# Side-chain requirements of a minibinder for a PilT domain-containing protein

The target, a PilT domain-containing protein from Chromatiaceae (possibly a single domain of it), has the sequence: MNPPLKTLFDISVLVDALTNAEHPAPESSAALTLAATGHITGYVCAATIESLHDLLARTHGYPGASAKLSALRAMLEIAPVDAEVIDSAMGLGWRYFDDALIHECARVNGLDRVISLNAPDFDAATLPVLAPGELLRQVQAAAA

The starting design, a minibinder of 94 residues, has the sequence: GVEELRKEVEEVLAGLDEDVKDIKELEAEIEALMKIDMKIIMAQVETKKKVGETKDKKKKKEYKDAAKELLAMLMATIKAAKEKRKRLEEAEAQ

The site is largely helical. One stretch of the target presents Pro26, Glu27, Ala30, Thr33, Leu34 and Thr37, followed by His39 in a loop, while a helix near the C terminus adds Leu136, Val139, Gln140 and Ala143. The binder lays its second helix along this surface, from Met34 and Asp37 beside target His39, through Met38, Ile41 and Met42 in the middle, to Val45, Lys48 and Lys49 beside target Pro26. From its third helix, Ile78 reaches target Thr37.

Every structure and outcome described here is computed, not measured. Each step mutates the template, meaning the best design so far, and is judged against it.

## The middle of the second helix

The first step combines M34Y and I41F, and is predicted to be severely damaging. In the template, binder Met34 lies against target His39 and forms a backbone hydrogen bond with it, while binder Ile41 rests on target Ala30 and Thr33. With aromatic rings at both positions, the binder has no reliable placement on the target. Excess bulk is a plausible cause, although this step cannot separate the two mutations.

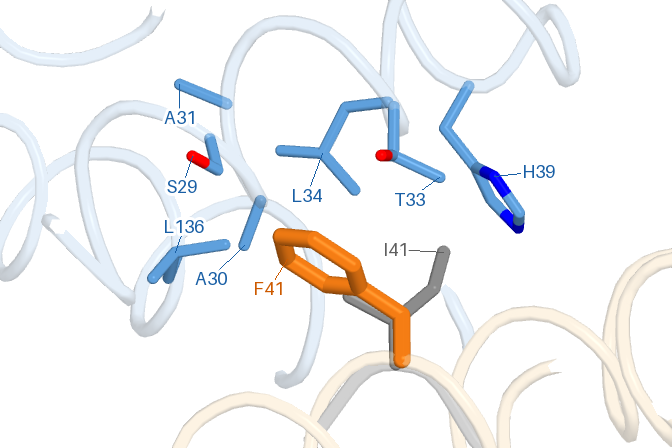
I41F, overlaid on the template's pose near target Ala30, Thr33 and Leu34, with the old side chain in gray, the new one in orange and target residues in blue. Here and below, any dashes link polar atoms that lie close in one sampled model; only those that persist from model to model count as bonds in the text.

K35L with I41L is also predicted to be highly damaging. Binder Lys35 only grazes target Ala143, whereas binder Ile41 sits centrally, over target Ala30 and Thr33, and the variant has no well-defined binding mode. Leucine keeps the size and hydrophobicity of isoleucine but branches differently, so shape may matter at position 41. The loss of the charged lysine could equally be responsible.

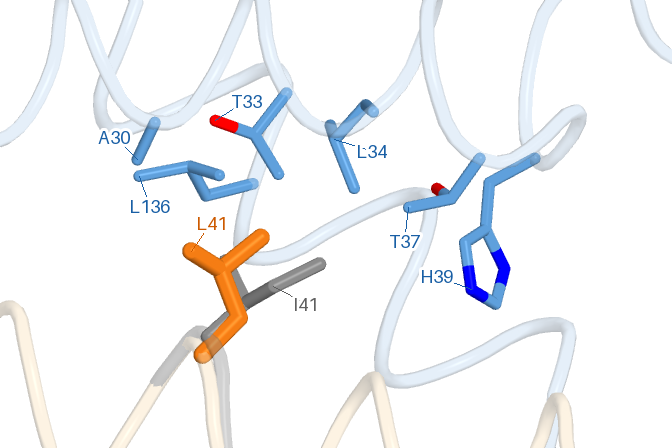
I41L among target Ala30, Thr33, Leu34 and Thr37.

The single mutation K35G is predicted to be damaging. The glancing contact of binder Lys35 with target Ala143 disappears, and glycine offers nothing in its place. Since so little contact is lost, the cost may come from glycine's flexibility, which tends to destabilize helices. The starting design remains the template.

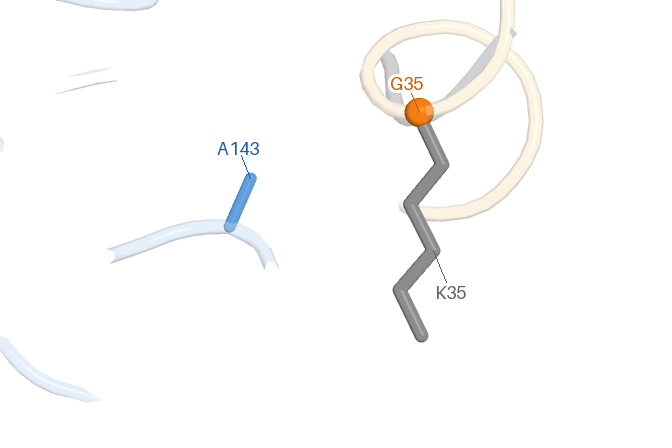
K35G beside target Ala143.

## The periphery of the interface

A91I, near the end of the third helix, is predicted to be advantageous and is carried forward. Neither alanine nor isoleucine at this position makes a lasting contact with the target, but binder Leu74, earlier in the same helix, now rests against target Thr33. The larger side chain may adjust how the third helix sits, an indirect effect that the contacts suggest without establishing.

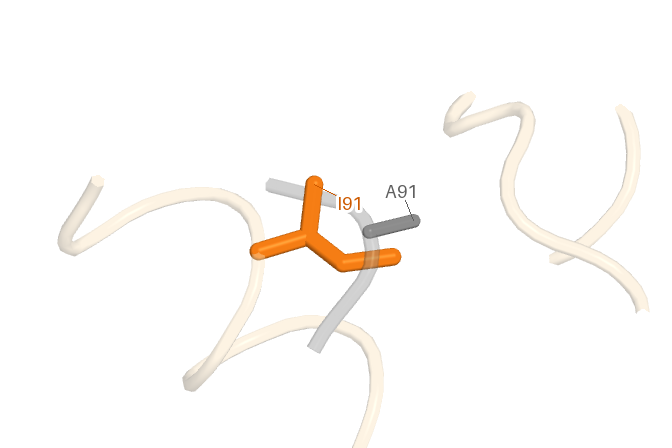
A91I, with no target residue near enough to be drawn.

In the next step, E27K in the binder's second helix is predicted to be damaging. This position does not engage the target with either side chain, yet binder Lys49 loses its packing against target Pro26, and binder Leu74 parts from target Thr33. Reversing the charge may disturb the binder's own electrostatics or its approach to the target, but no direct contact explains the result.

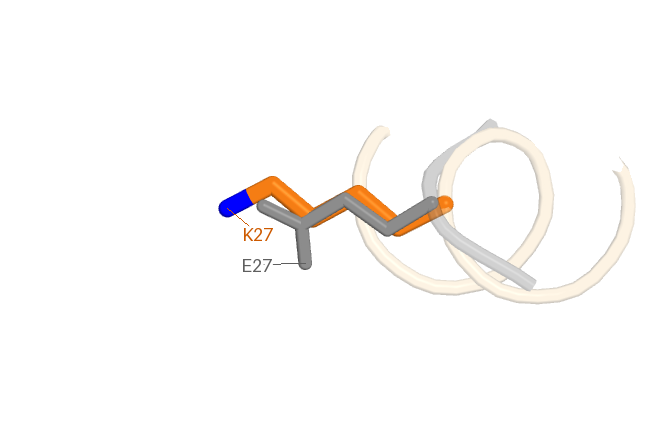
E27K on the binder, with no target residue within drawing range.

## The central patch and its threonine edge

Together, I41K and L74Y are predicted to be severely damaging. Binder Ile41 and Leu74 converge on target Thr33 from different helices in the template, and no convincing complex emerges once both are replaced. Lysine would bring a charge into a mostly nonpolar contact, and tyrosine would need more room than leucine. Either could be enough to upset the fit.

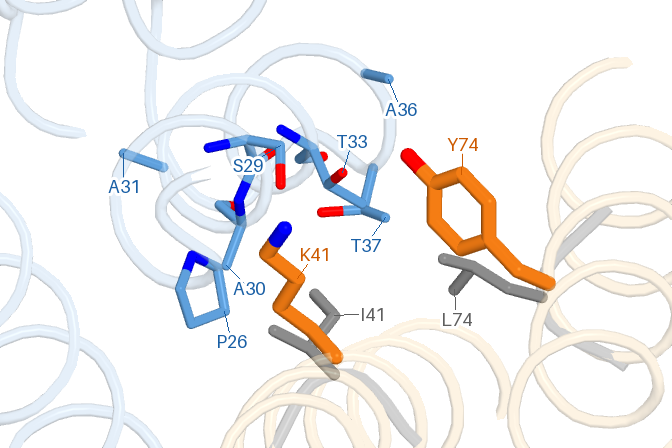
I41K and L74Y, overlaid on the template's pose near target Ala30, Thr33 and Thr37.

D37Q is predicted to be tolerated, with essentially no net change. Binder Asp37 lies against target Thr37, and the longer, neutral glutamine reaches target His39 as well. Binder Met38 gains contact with target Val139, and binder Ile41 with target Ala30. Against this, binder Leu74 leaves target Thr33, and binder Arg85 loses the hydrogen bond it makes in the template to the backbone of target Thr37. Gains and losses appear to cancel, and the template keeps aspartate.

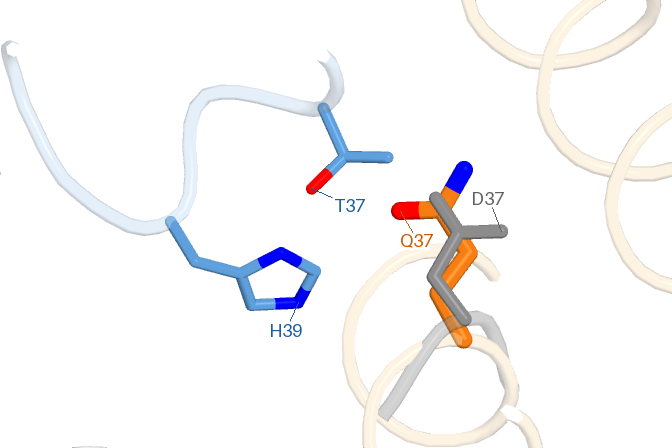
D37Q next to target Thr37 and His39.

The pairing of M42K with I78F is predicted to be very damaging. In the template, binder Met42 leans on target Gln140 and binder Ile78 on target Thr37, on opposite sides of the site. The variant cannot be positioned with confidence. It adds charge on one side and aromatic bulk on the other, and this step alone does not distinguish their effects.

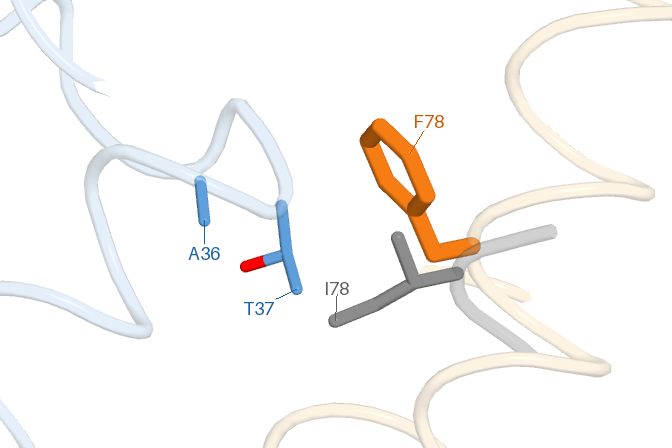
I78F beside target Ala36 and Thr37.

Taken alone, I41F is predicted to be severely damaging. The contact between binder Ile41 and target Thr33 gives way to an uncertain placement of the whole binder. Phenylalanine is amply hydrophobic, so the likely problem is fitting a rigid ring where the helices approach closely. This mutation could account for the outcome of the first step, which leaves the effect of M34Y unknown.

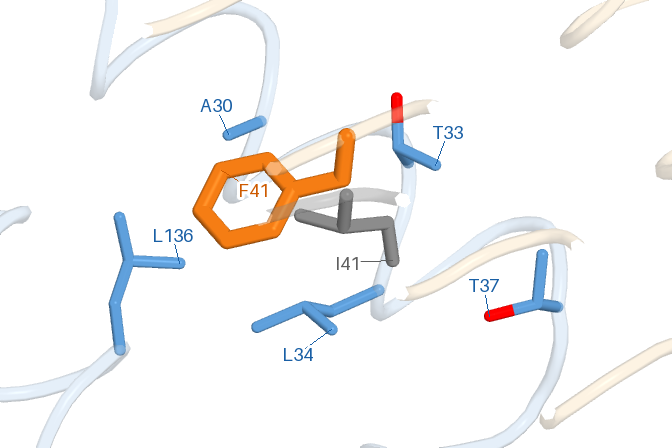
I41F among target Ala30, Thr33, Leu34 and Leu136.

M42K by itself is likewise predicted to be highly damaging. Binder Met42 meets target Gln140 close to the hydrophobic target Leu136, and with lysine there is no dependable bound arrangement. Both side chains are long and flexible, which points to the cost of partly burying a charge. The earlier result for M42K with I78F therefore says little about phenylalanine at position 78.

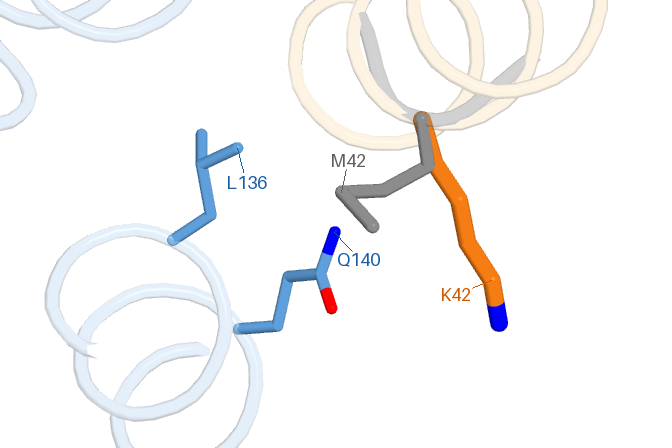
M42K facing target Leu136 and Gln140.

## The flanks at target Pro26 and His39

The step combining V20A and K48S is predicted to be advantageous, and both mutations join A91I in the template. Binder position 20 lies in a loop and has no persistent target contact before or after. Binder Ser48 sits against target Pro26 as lysine did, and binder Ile41 regains target Ala30. A short, neutral residue may let the helix settle more closely, but an indirect contribution from the loop cannot be excluded.

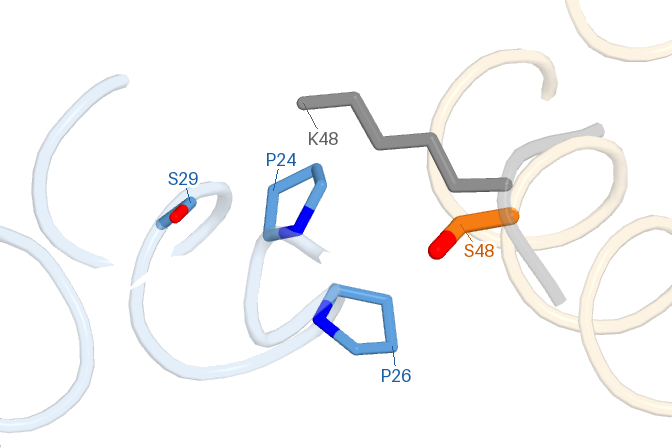
K48S near target Pro24, Pro26 and Ser29.

M34Q is predicted to be strongly damaging. Binder Gln34 preserves methionine's packing and backbone hydrogen bond with target His39, and adds a hydrogen bond to the backbone of target Thr37. Binder Asp37 also gains a hydrogen bond to target His39, and binder Met38 reaches target Val139. These contacts do not explain the outcome. One possibility is that stripping water from the amide costs more than the new bonds repay.

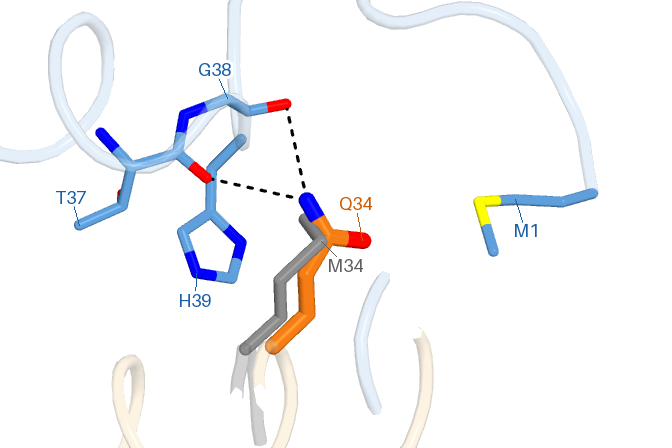
M34Q with target Met1, Thr37, Gly38 and His39.

M34L with D37E is predicted to be very damaging as well. Binder Leu34 retains the interactions with target His39, while binder position 37 shifts from target Thr37 to His39. Binder Met38 and Ile41 pick up target Val139 and Leu34, respectively, but binder Leu74 loses target Thr33. The branched leucine or the longer acid may tilt the binder away from the target's threonines, though neither mutation is examined alone.

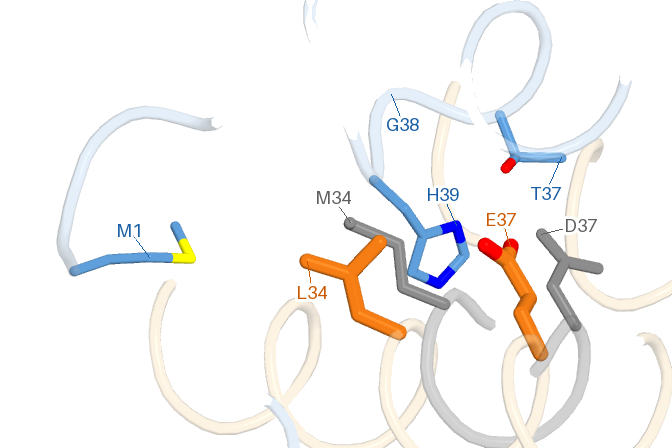
M34L and D37E around target Thr37, Gly38 and His39.

For I41S together with S48L, the predicted effect is severely damaging. The template has binder Ile41 on target Ala30 and Thr33 and binder Ser48 on target Pro26, whereas the variant finds no credible position. Serine at 41 would remove much of the central nonpolar surface, consistent with a need for isoleucine's particular shape and character. The larger residue at 48 may also contribute.

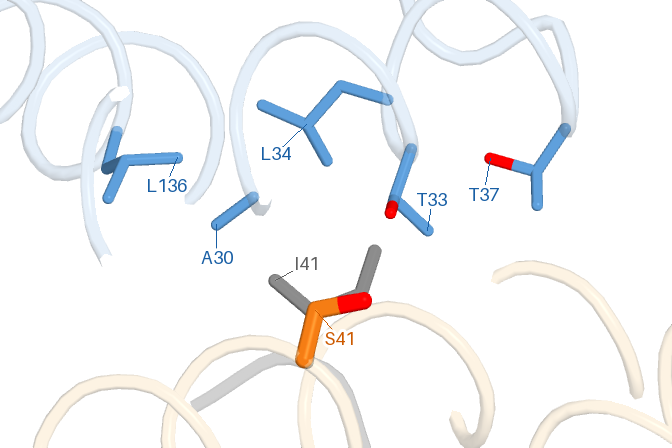
I41S opposite target Ala30, Thr33 and Leu34.

## Around target Thr37

R85Y, in the third helix, is predicted to be damaging. Binder Arg85 hydrogen-bonds to the backbone of target Thr37, whereas tyrosine merely brushes target Met1. Binder Asp37 moves from target Thr37 to His39, binder Met38 loses target His39, and binder Leu74 loses target Thr33. Arginine's long reach and hydrogen-bond donors suit an exposed backbone carbonyl, and may help hold this edge in register.

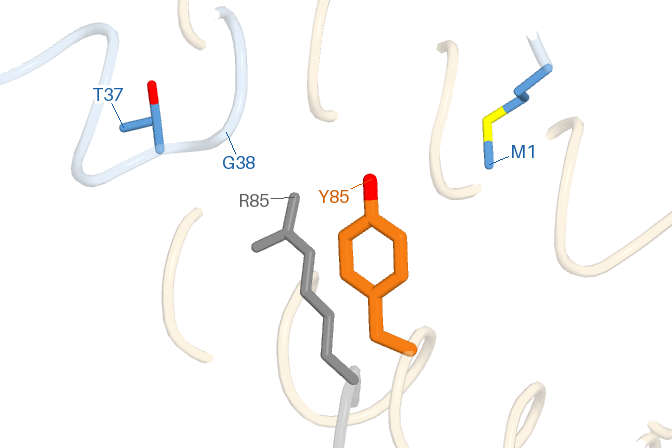
R85Y near target Met1, Thr37 and Gly38.

D37Q combined with I78L is predicted to be advantageous, and the pair enters the template. Both new side chains lie against target Thr37, as their predecessors did. Farther away, binder Lys49 gains packing against target Glu27, while binder Met38 gives up target His39. A neutral amide and a differently branched aliphatic group may fit better around the threonine. D37Q alone makes little difference on an earlier template, but I78L is never isolated, so the benefit is assigned to the pair.

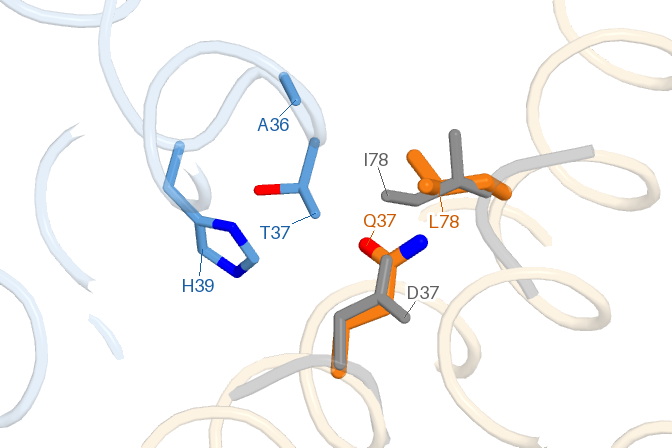
I78L and D37Q around target Ala36, Thr37 and His39.

Q37L is predicted to be damaging, so glutamine stays. Leucine keeps the contact with target Thr37, but binder Met38 returns to target His39 and binder Lys49 loses its packing against target Glu27, reversing the shifts of the previous step. Binder position 37 may be exposed enough to prefer a polar tip to a wholly hydrophobic side chain.

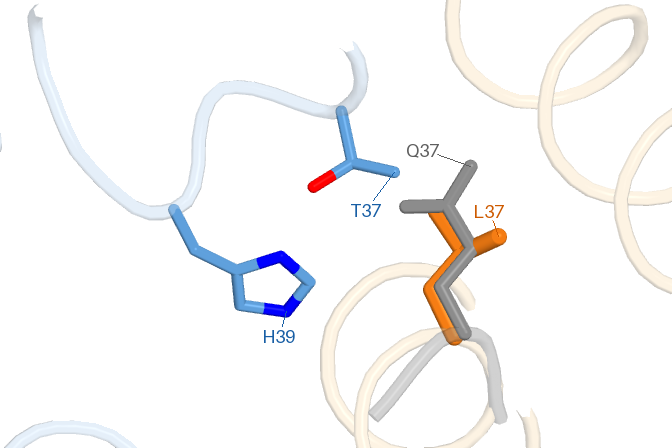
Q37L beside target Thr37 and His39.

## The interface as a whole

The best design carries V20A, D37Q, K48S, I78L and A91I, and has the sequence: GVEELRKEVEEVLAGLDEDAKDIKELEAEIEALMKIQMKIIMAQVETSKKVGETKDKKKKKEYKDAAKELLAMLMATLKAAKEKRKRLEEIEAQ

It is predicted to be a large improvement on the starting design, and its interface is modelled with confidence.

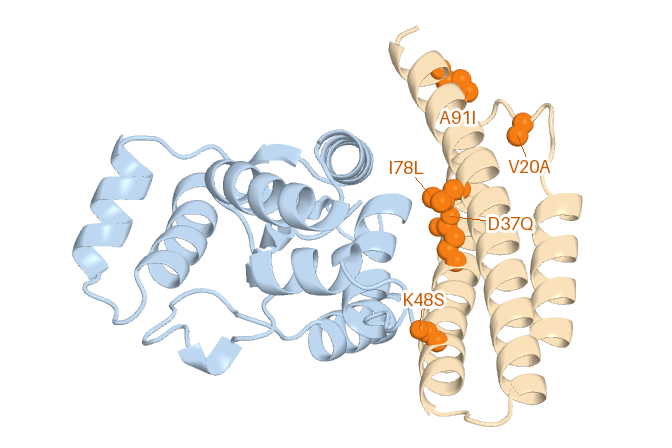
The whole final complex, with the target in pale blue, the binder in pale orange and the side chains that differ from the start as orange spheres.

The predictions favor a binder whose second helix presents a hydrophobic ridge: Met34 against target His39, Met38 against target Leu34, Val139 and Gln140, Ile41 against target Ala30, Thr33 and Leu34, and Met42 against target Gln140. Every variant that replaces binder Met34, Ile41 or Met42 fares far worse, although only glutamine at 34, phenylalanine at 41 and lysine at 42 are examined in isolation. At one end of the ridge, binder Val45, Ser48 and Lys49 gather around target Pro26, and the lysine forms a salt bridge with target Glu27. Binder Met38, Val45 and Lys49 are never mutated, so their importance is inferred from contacts alone.

Along the target's Thr33 and Thr37, the predictions favor aliphatic side chains at binder positions 74 and 78, a polar residue at 37 (best as glutamine paired with Leu78), and an arginine at 85 that can reach the target backbone. They argue against aromatic bulk, charge or added polarity in the hydrophobic ridge, and against glycine at binder position 35 or lysine at 27. The modelled gains come from keeping the ridge intact while adjusting its margins and the scaffold behind it, and additional contacts do not by themselves signal a better design.